The binder covers a mixed surface on an ATP-binding protein from Chloroflexota: a partly hydrophobic helix, the strand that follows it, nearby loops and an acidic patch on another helix. The binder is an antibody Fv. All structures and outcomes here are computed predictions, with no measurement behind them.

Target sequence: MSVNDRLVIDSRTEEIVRARDWLAEQAIRAKFSRETVGDLKLALTEAVSNVVCHSYDSEPGHQIILSLSVDDEALILTIRDFGRPFDVSLYQPPDLNKLHEGGYGVFLIHSLMDQVDYDTSSGAGATLTLVKRRSKNPSIGQVGEHT

Starting Fv: VH: QVQLQQSGPGLVKPSGTLSLTCAVSGASKRSLYVDSWVRQSPGRGLEWIGGIFFSRSTNYSPSLKSRVTMSVDQPKNQFSLHLTSVTAADTAVYYCARREGKNRYWGQGTLVTVSS VL: DIQLTQSPSSLSVSVGDRVTITCRASQAIRILLAWYQQKPGKAPKLLLYAASRLKSGVPSRFSGSGSGTDFTLTISSLQPEDFATYYCQHSGFQGFFGGGTKVEIK

Numbering runs sequentially along each chain, following no antibody scheme. Binder residues are marked heavy or light, and unmarked residues belong to the target. The parent sequence is the best design at the time of each trial.

## Trial 1: heavy 33 and light 53

Predicted affinity after heavy Y33→F and light R53→Y is sharply reduced. In the parent sequence, light R53 in CDR-L2 forms salt bridges with E35 and D39, while heavy Y33 only grazes H110. The variant cannot be placed reliably. Losing the positive charge beside the acidic patch is a plausible cause, though the edits are not separated.

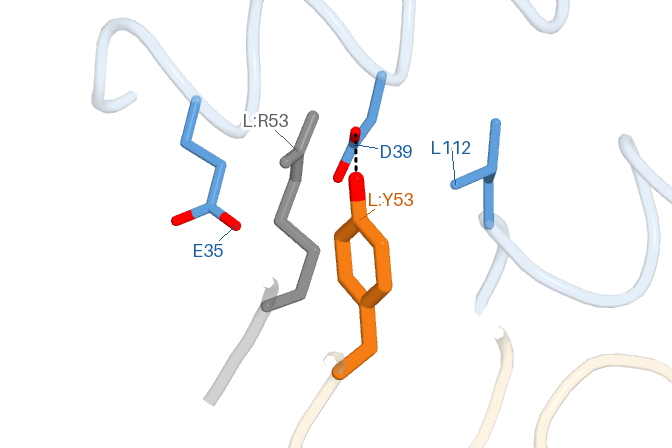
Light R53→Y near E35, D39 and L112, with the old side chain gray, the new one orange and target residues blue. Each close-up shows one of several predicted models, with close polar atoms joined by dashes; the text counts only contacts that most of the models share.

## Trial 2: heavy 100 and light 91

Heavy E100→Q with light S91→R leaves computed binding about as it is. Both CDR3 positions are marginal before and after, the new heavy glutamine brushing D114 and the light arginine brushing F107. Neither finds a firm partner, and the starting sequence remains the parent.

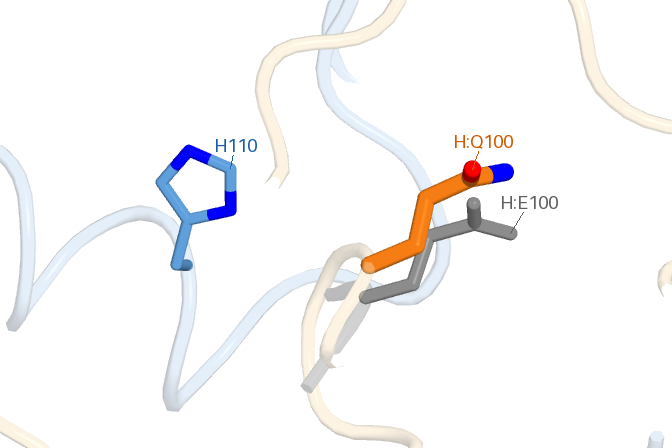
Heavy E100→Q beside H110.

## Trial 3: heavy 28 and light 55

Per the model, heavy S28→R with light K55→Q probably boosts affinity. In CDR-H1, the serine scarcely reaches the target's strand, whereas the longer arginine lies against Q115 and pairs with the carboxylate of D117. Light 55 has no steady contact in either form, so the arginine is the likelier contributor. Heavy S31 loses a hydrogen bond to D117 and light R53 its salt bridge with E35, but both edits are carried forward.

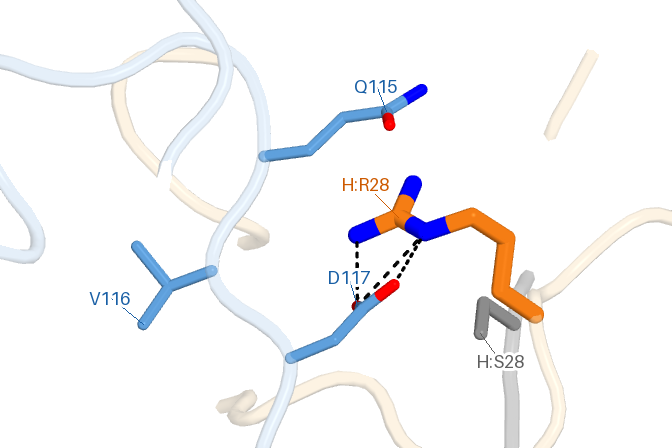
Heavy S28→R with Q115, V116 and D117.

## Trial 4: heavy 31 and 99

The affinity of the heavy S31→F, heavy R99→Y variant is estimated to be lower than that of the parent sequence. The phenylalanine packs against H110, V116, Y118 and L128, far beyond the serine's reach, while the tyrosine loses the arginine's faint contact with the helix. However, heavy R30 and heavy L32 lose their backbone hydrogen bonds to Y118 and V116, and heavy R28 its salt bridge. The added bulk may displace CDR-H1 from the strand.

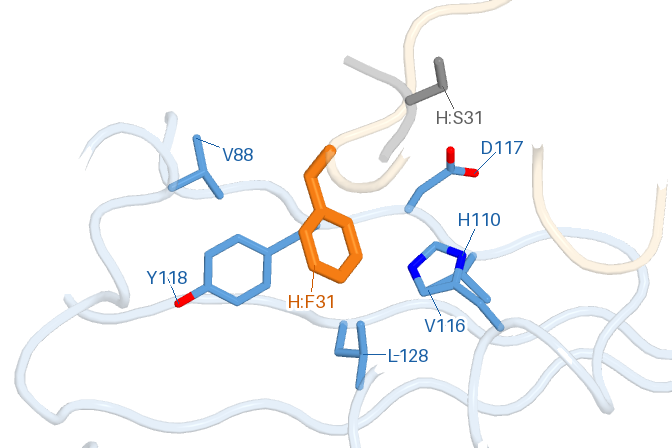
Heavy S31→F among V88, H110, V116, D117, Y118 and L128, with the old binder laid onto the new pose.

## Trial 5: heavy 32 and light 53

Heavy L32→M with light R53→V, compared with the parent sequence, is predicted to reduce affinity. Methionine reproduces the leucine's backbone bonds and its packing on V116 and Y118. The short, neutral valine loses steady contact with the target, including the salt bridge to D39, which again points toward light 53.

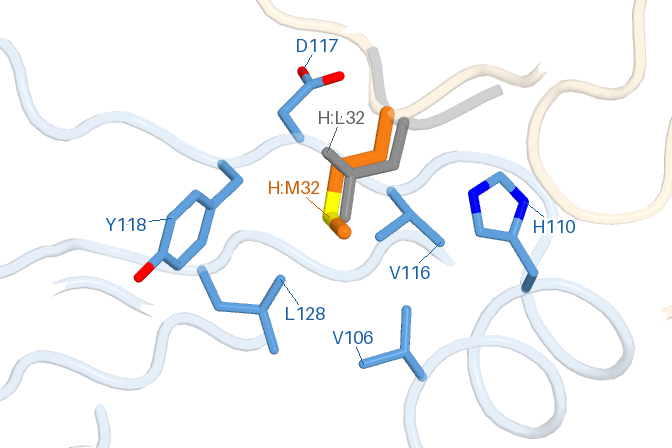
Heavy L32→M with V106, H110, V116, D117, Y118 and L128.

## Trial 6: heavy 57 and 101

Modelled affinity after heavy S57→R and heavy G101→V is greatly reduced, and no reliable complex emerges. Heavy S57 in CDR-H2 is peripheral, near Y91 and Q92, but heavy G101 in CDR-H3 hydrogen-bonds to H110 through its backbone. Such a close approach may leave no room for a branched side chain.

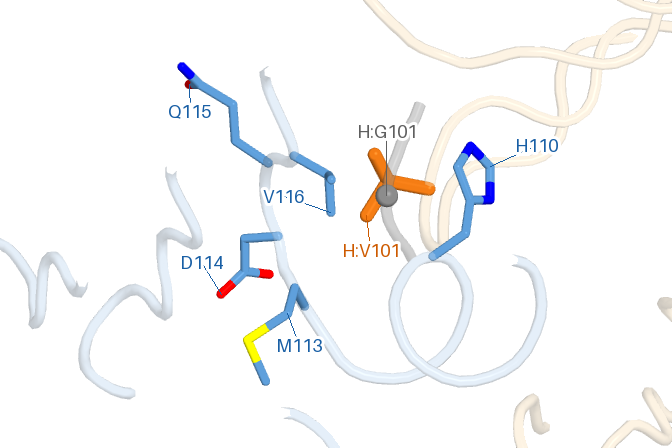
Heavy G101→V near H110, M113, D114, Q115 and V116.

## Trial 7: heavy 102 and light 49

Heavy K102→N with light Y49→S strengthens predicted binding. Asparagine keeps the lysine's backbone bonds to H110 and M113, exchanges the D114 salt bridge for a hydrogen bond, and packs on S111. The framework edit at light 49 gives up a hydrogen bond to K132, while light A50 settles against S111 and heavy N103 bonds to the backbone of D114. Smaller side chains may allow a closer fit at the end of the helix. Both edits enter the parent sequence, their shares unresolved.

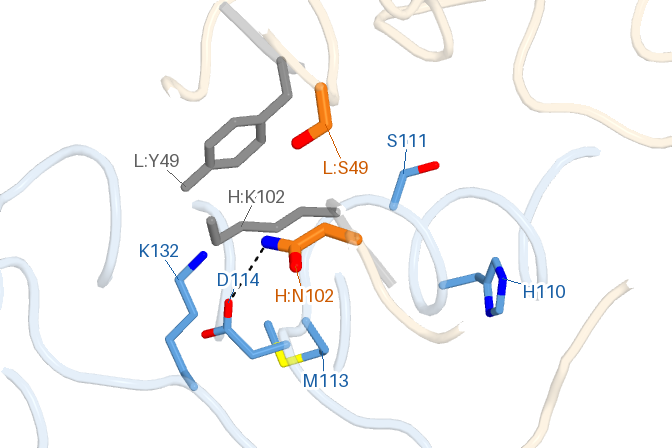
Heavy K102→N and light Y49→S around H110, S111, M113, D114 and K132.

## Trial 8: light 27 and 29

Per the model, light Q27→L with light I29→W probably lowers affinity by a wide margin. Both original CDR-L1 residues touch the target only faintly. The leucine makes no lasting contact, and although the tryptophan packs on L96, light R30 loses its salt bridge with E46 and light L32 its packing on Y104. The large ring may disturb the loop that presents these neighbours.

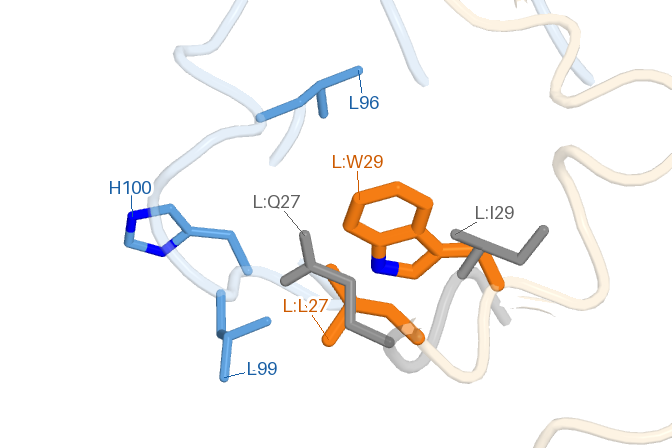
Light Q27→L and light I29→W near L96, L99 and H100, with the old binder laid onto the new pose.

## Trial 9: heavy 30 and light 30

The affinity of the heavy R30→N, light R30→F variant is estimated to be higher than that of the parent sequence. The asparagine gives up a salt bridge with D119 but keeps the backbone bond to Y118. The phenylalanine gives up one with E46 and extends its packing from Y104 to L108, a hydrophobic surface suited to an aromatic ring. Heavy R99 also gains hydrogen bonds to S111 and the F107 backbone, and heavy L32 reaches V88. Together these gains seem to outweigh the lost charge pairs, and both edits are kept.

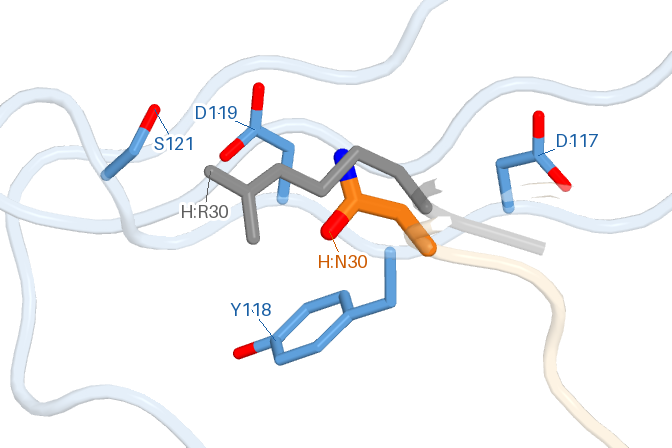
Heavy R30→N alongside D117, Y118, D119 and S121.

## Trial 10: heavy 31 and light 53

Heavy S31→D with light R53→D, compared with the parent sequence, is predicted to reduce affinity severely. The variant has no dependable pose. In the parent's arrangement, the new carboxylates would face D117 and the E35/D39 patch respectively, so either could be repelled.

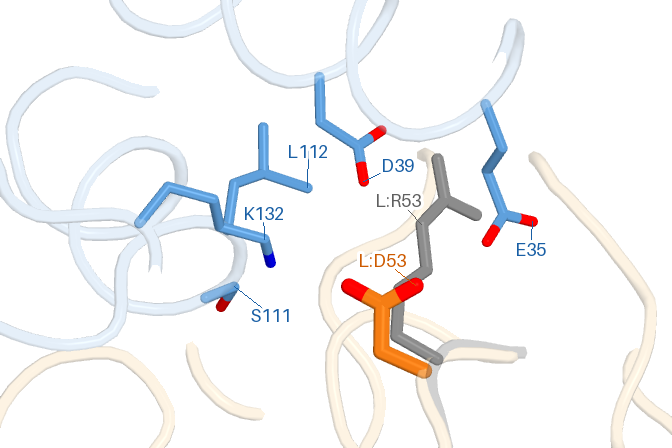
Light R53→D near E35, D39, S111, L112 and K132, with the variant laid onto the earlier design's pose.

## Trial 11: heavy 101 and light 53

Computed affinity after heavy G101→I and light R53→Q is far lower, with the binding mode unresolved. Isoleucine adds bulk where the glycine approaches H110, and glutamine, though polar, cannot form a salt bridge with D39. Either could account for the drop.

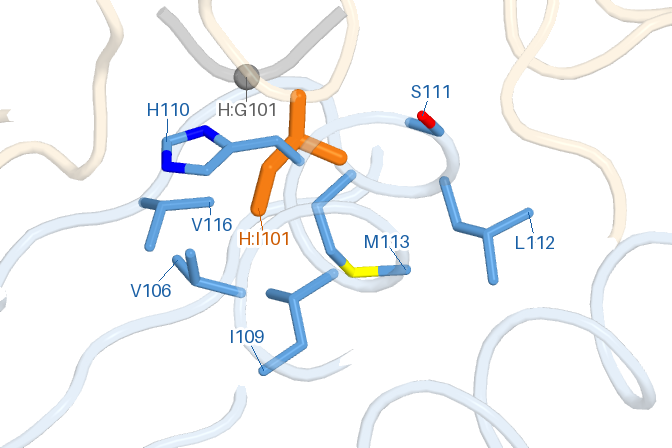
Heavy G101→I among V106, I109, H110, S111, L112, M113 and V116, with the variant laid onto the earlier design's pose.

## Trial 12: heavy 100 and 101

Heavy E100→T with heavy G101→D greatly weakens predicted binding and leaves the pose uncertain. The glutamate of the parent sequence bonds to the V116 backbone despite lying near the like-charged D117. Threonine may not reach as far, and aspartate would bring both bulk and negative charge close to D114.

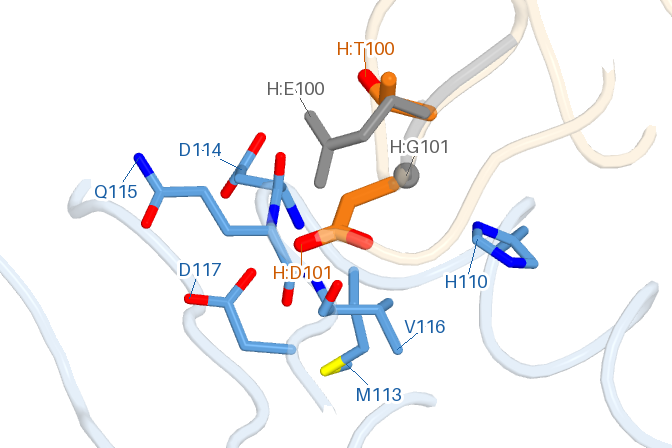
Heavy G101→D and heavy E100→T near H110 and M113 through D117, with the variant laid onto the earlier design's pose.

## Trial 13: heavy 31 and light 52

Per the model, heavy S31→Y with light S52→R probably lowers affinity substantially. Each replaces a marginal serine with a well-connected residue: the tyrosine hydrogen-bonds to Q115 and packs on D117, and the arginine forms salt bridges with E35 and D39. Yet heavy R28 loses its hold on Q115 and D117, heavy N30 leaves D119, and light R53 now lies by D114 and the like-charged K132. The new residues appear to compete with their neighbours for the same partners.

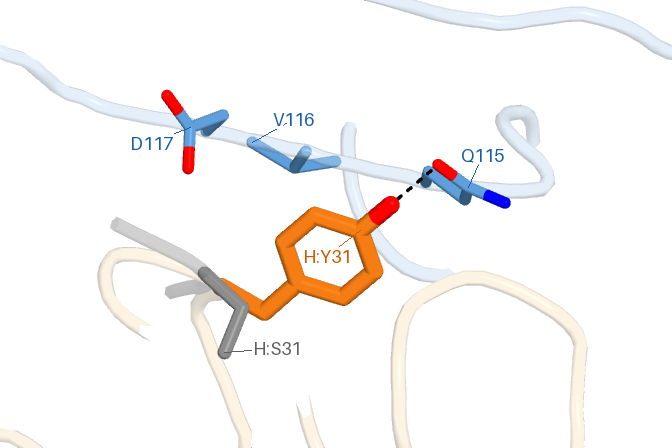
Heavy S31→Y with Q115, V116 and D117.

## Trial 14: heavy 100 and 101

The affinity of the heavy E100→N, heavy G101→A variant is estimated to be close to that of the parent sequence, which is retained. Alanine preserves the backbone bond to H110 and packs on D114 and Q115, so a methyl group evidently fits. Asparagine loses the bond to V116 but removes the negative charge near D117, effects that may cancel.

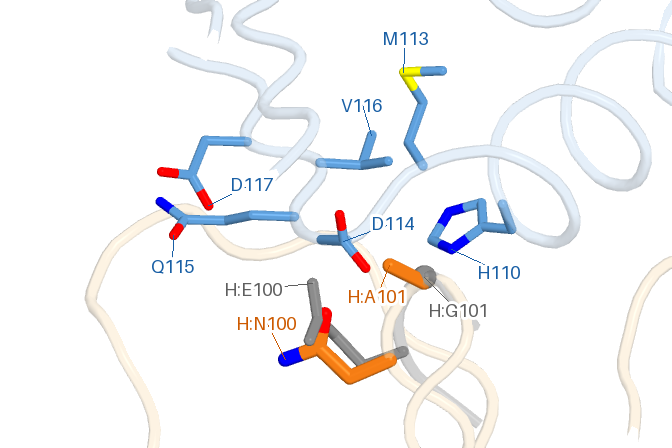
Heavy G101→A and heavy E100→N beside H110 and M113 through D117.

## Trial 15: heavy 54 and 101

Heavy F54→P with heavy G101→I, compared with the parent sequence, is predicted to reduce affinity steeply. Heavy F54 only skims V88, although proline could reshape CDR-H2. No trustworthy pose is found, as with every residue larger than alanine tried at heavy 101, which suggests a size limit there.

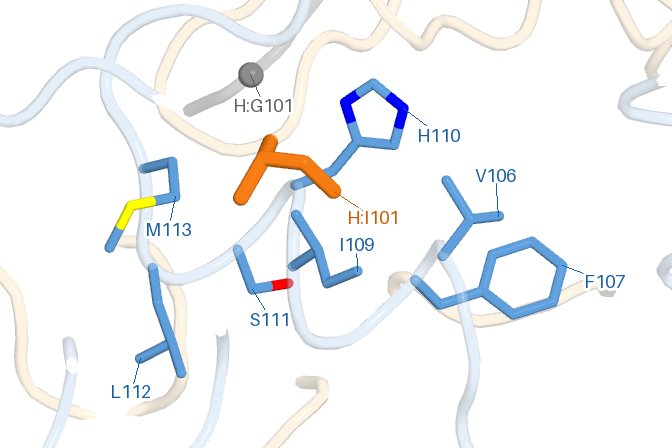
Heavy G101→I near V106, F107 and I109 through M113, with the variant laid onto the earlier design's pose.

## Trial 16: light 91 and 94

Predicted affinity after light S91→M and light Q94→Y is essentially unchanged. In CDR-L3, methionine grazes F107 and S111 as serine does, and light 94 stays without a steady partner. Heavy R99 and heavy N102 lose hydrogen bonds at no apparent cost, which the contacts do not explain. The edits are not adopted.

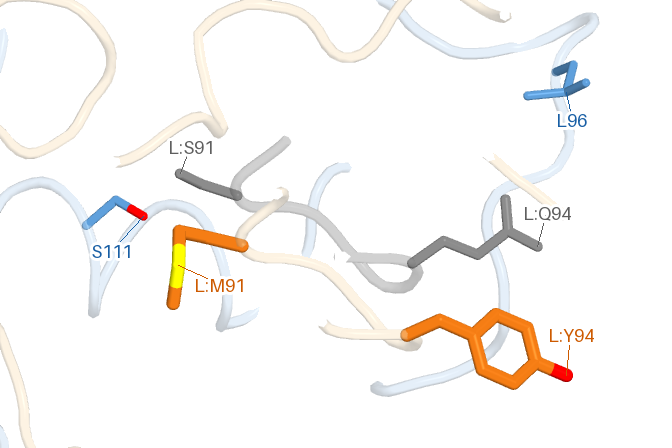
Light S91→M and light Q94→Y with L96 and S111.

## Trial 17: heavy 55 and light 93

Heavy S55→G with light F93→D leaves modelled binding much as it is. Glycine loses only glancing contacts with D87 and S89. Aspartate still packs on P93 and F107, so the ring at light 93 seems dispensable despite its hydrophobic neighbours. The parent sequence stands.

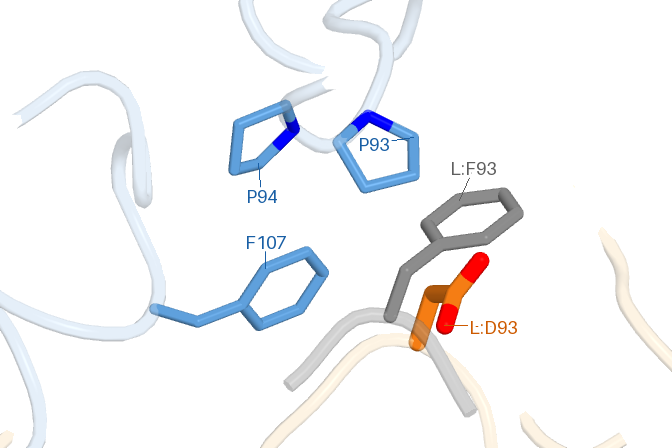
Light F93→D beside P93, P94 and F107.

## The final design and its interface

The best design overall comes from trial 9. It carries heavy S28→R, R30→N and K102→N, and light R30→F, Y49→S and K55→Q. Its modelled interface is confident, and its predicted affinity is far above that of the start.

Final Fv: VH: QVQLQQSGPGLVKPSGTLSLTCAVSGARKNSLYVDSWVRQSPGRGLEWIGGIFFSRSTNYSPSLKSRVTMSVDQPKNQFSLHLTSVTAADTAVYYCARREGNNRYWGQGTLVTVSS VL: DIQLTQSPSSLSVSVGDRVTITCRASQAIFILLAWYQQKPGKAPKLLLSAASRLQSGVPSRFSGSGSGTDFTLTISSLQPEDFATYYCQHSGFQGFFGGGTKVEIK

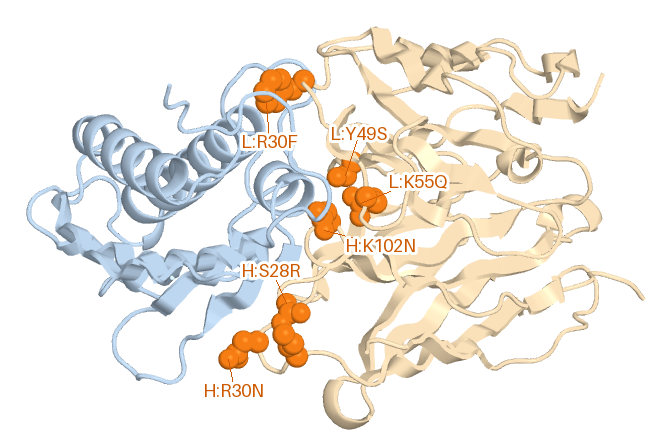
The whole final complex, with the target pale blue, the binder pale orange and side chains that differ from the start as orange spheres.

Along the target's strand, the predictions favor backbone pairing with V116 and Y118, a hydrophobic side chain at heavy 32, and arginine at heavy 28 to meet D117. At the end of the helix, they favor glycine or alanine at heavy 101 and compact polar residues at heavy 102 and light 49, with heavy R99 bonding to S111. The Y104, F107 and L108 surface suits hydrophobic residues at light 30 to 32 and heavy 53, while the E35/D39 patch suits arginine at light 53.

The predictions disfavor anything larger than alanine at heavy 101, aromatic or acidic residues at heavy 31, loss of the light 53 charge, and possibly tryptophan at light 29. Because the edits come in pairs, each preference is an inference. The broader one is that a new contact offers little if it displaces those already holding the loops to the target.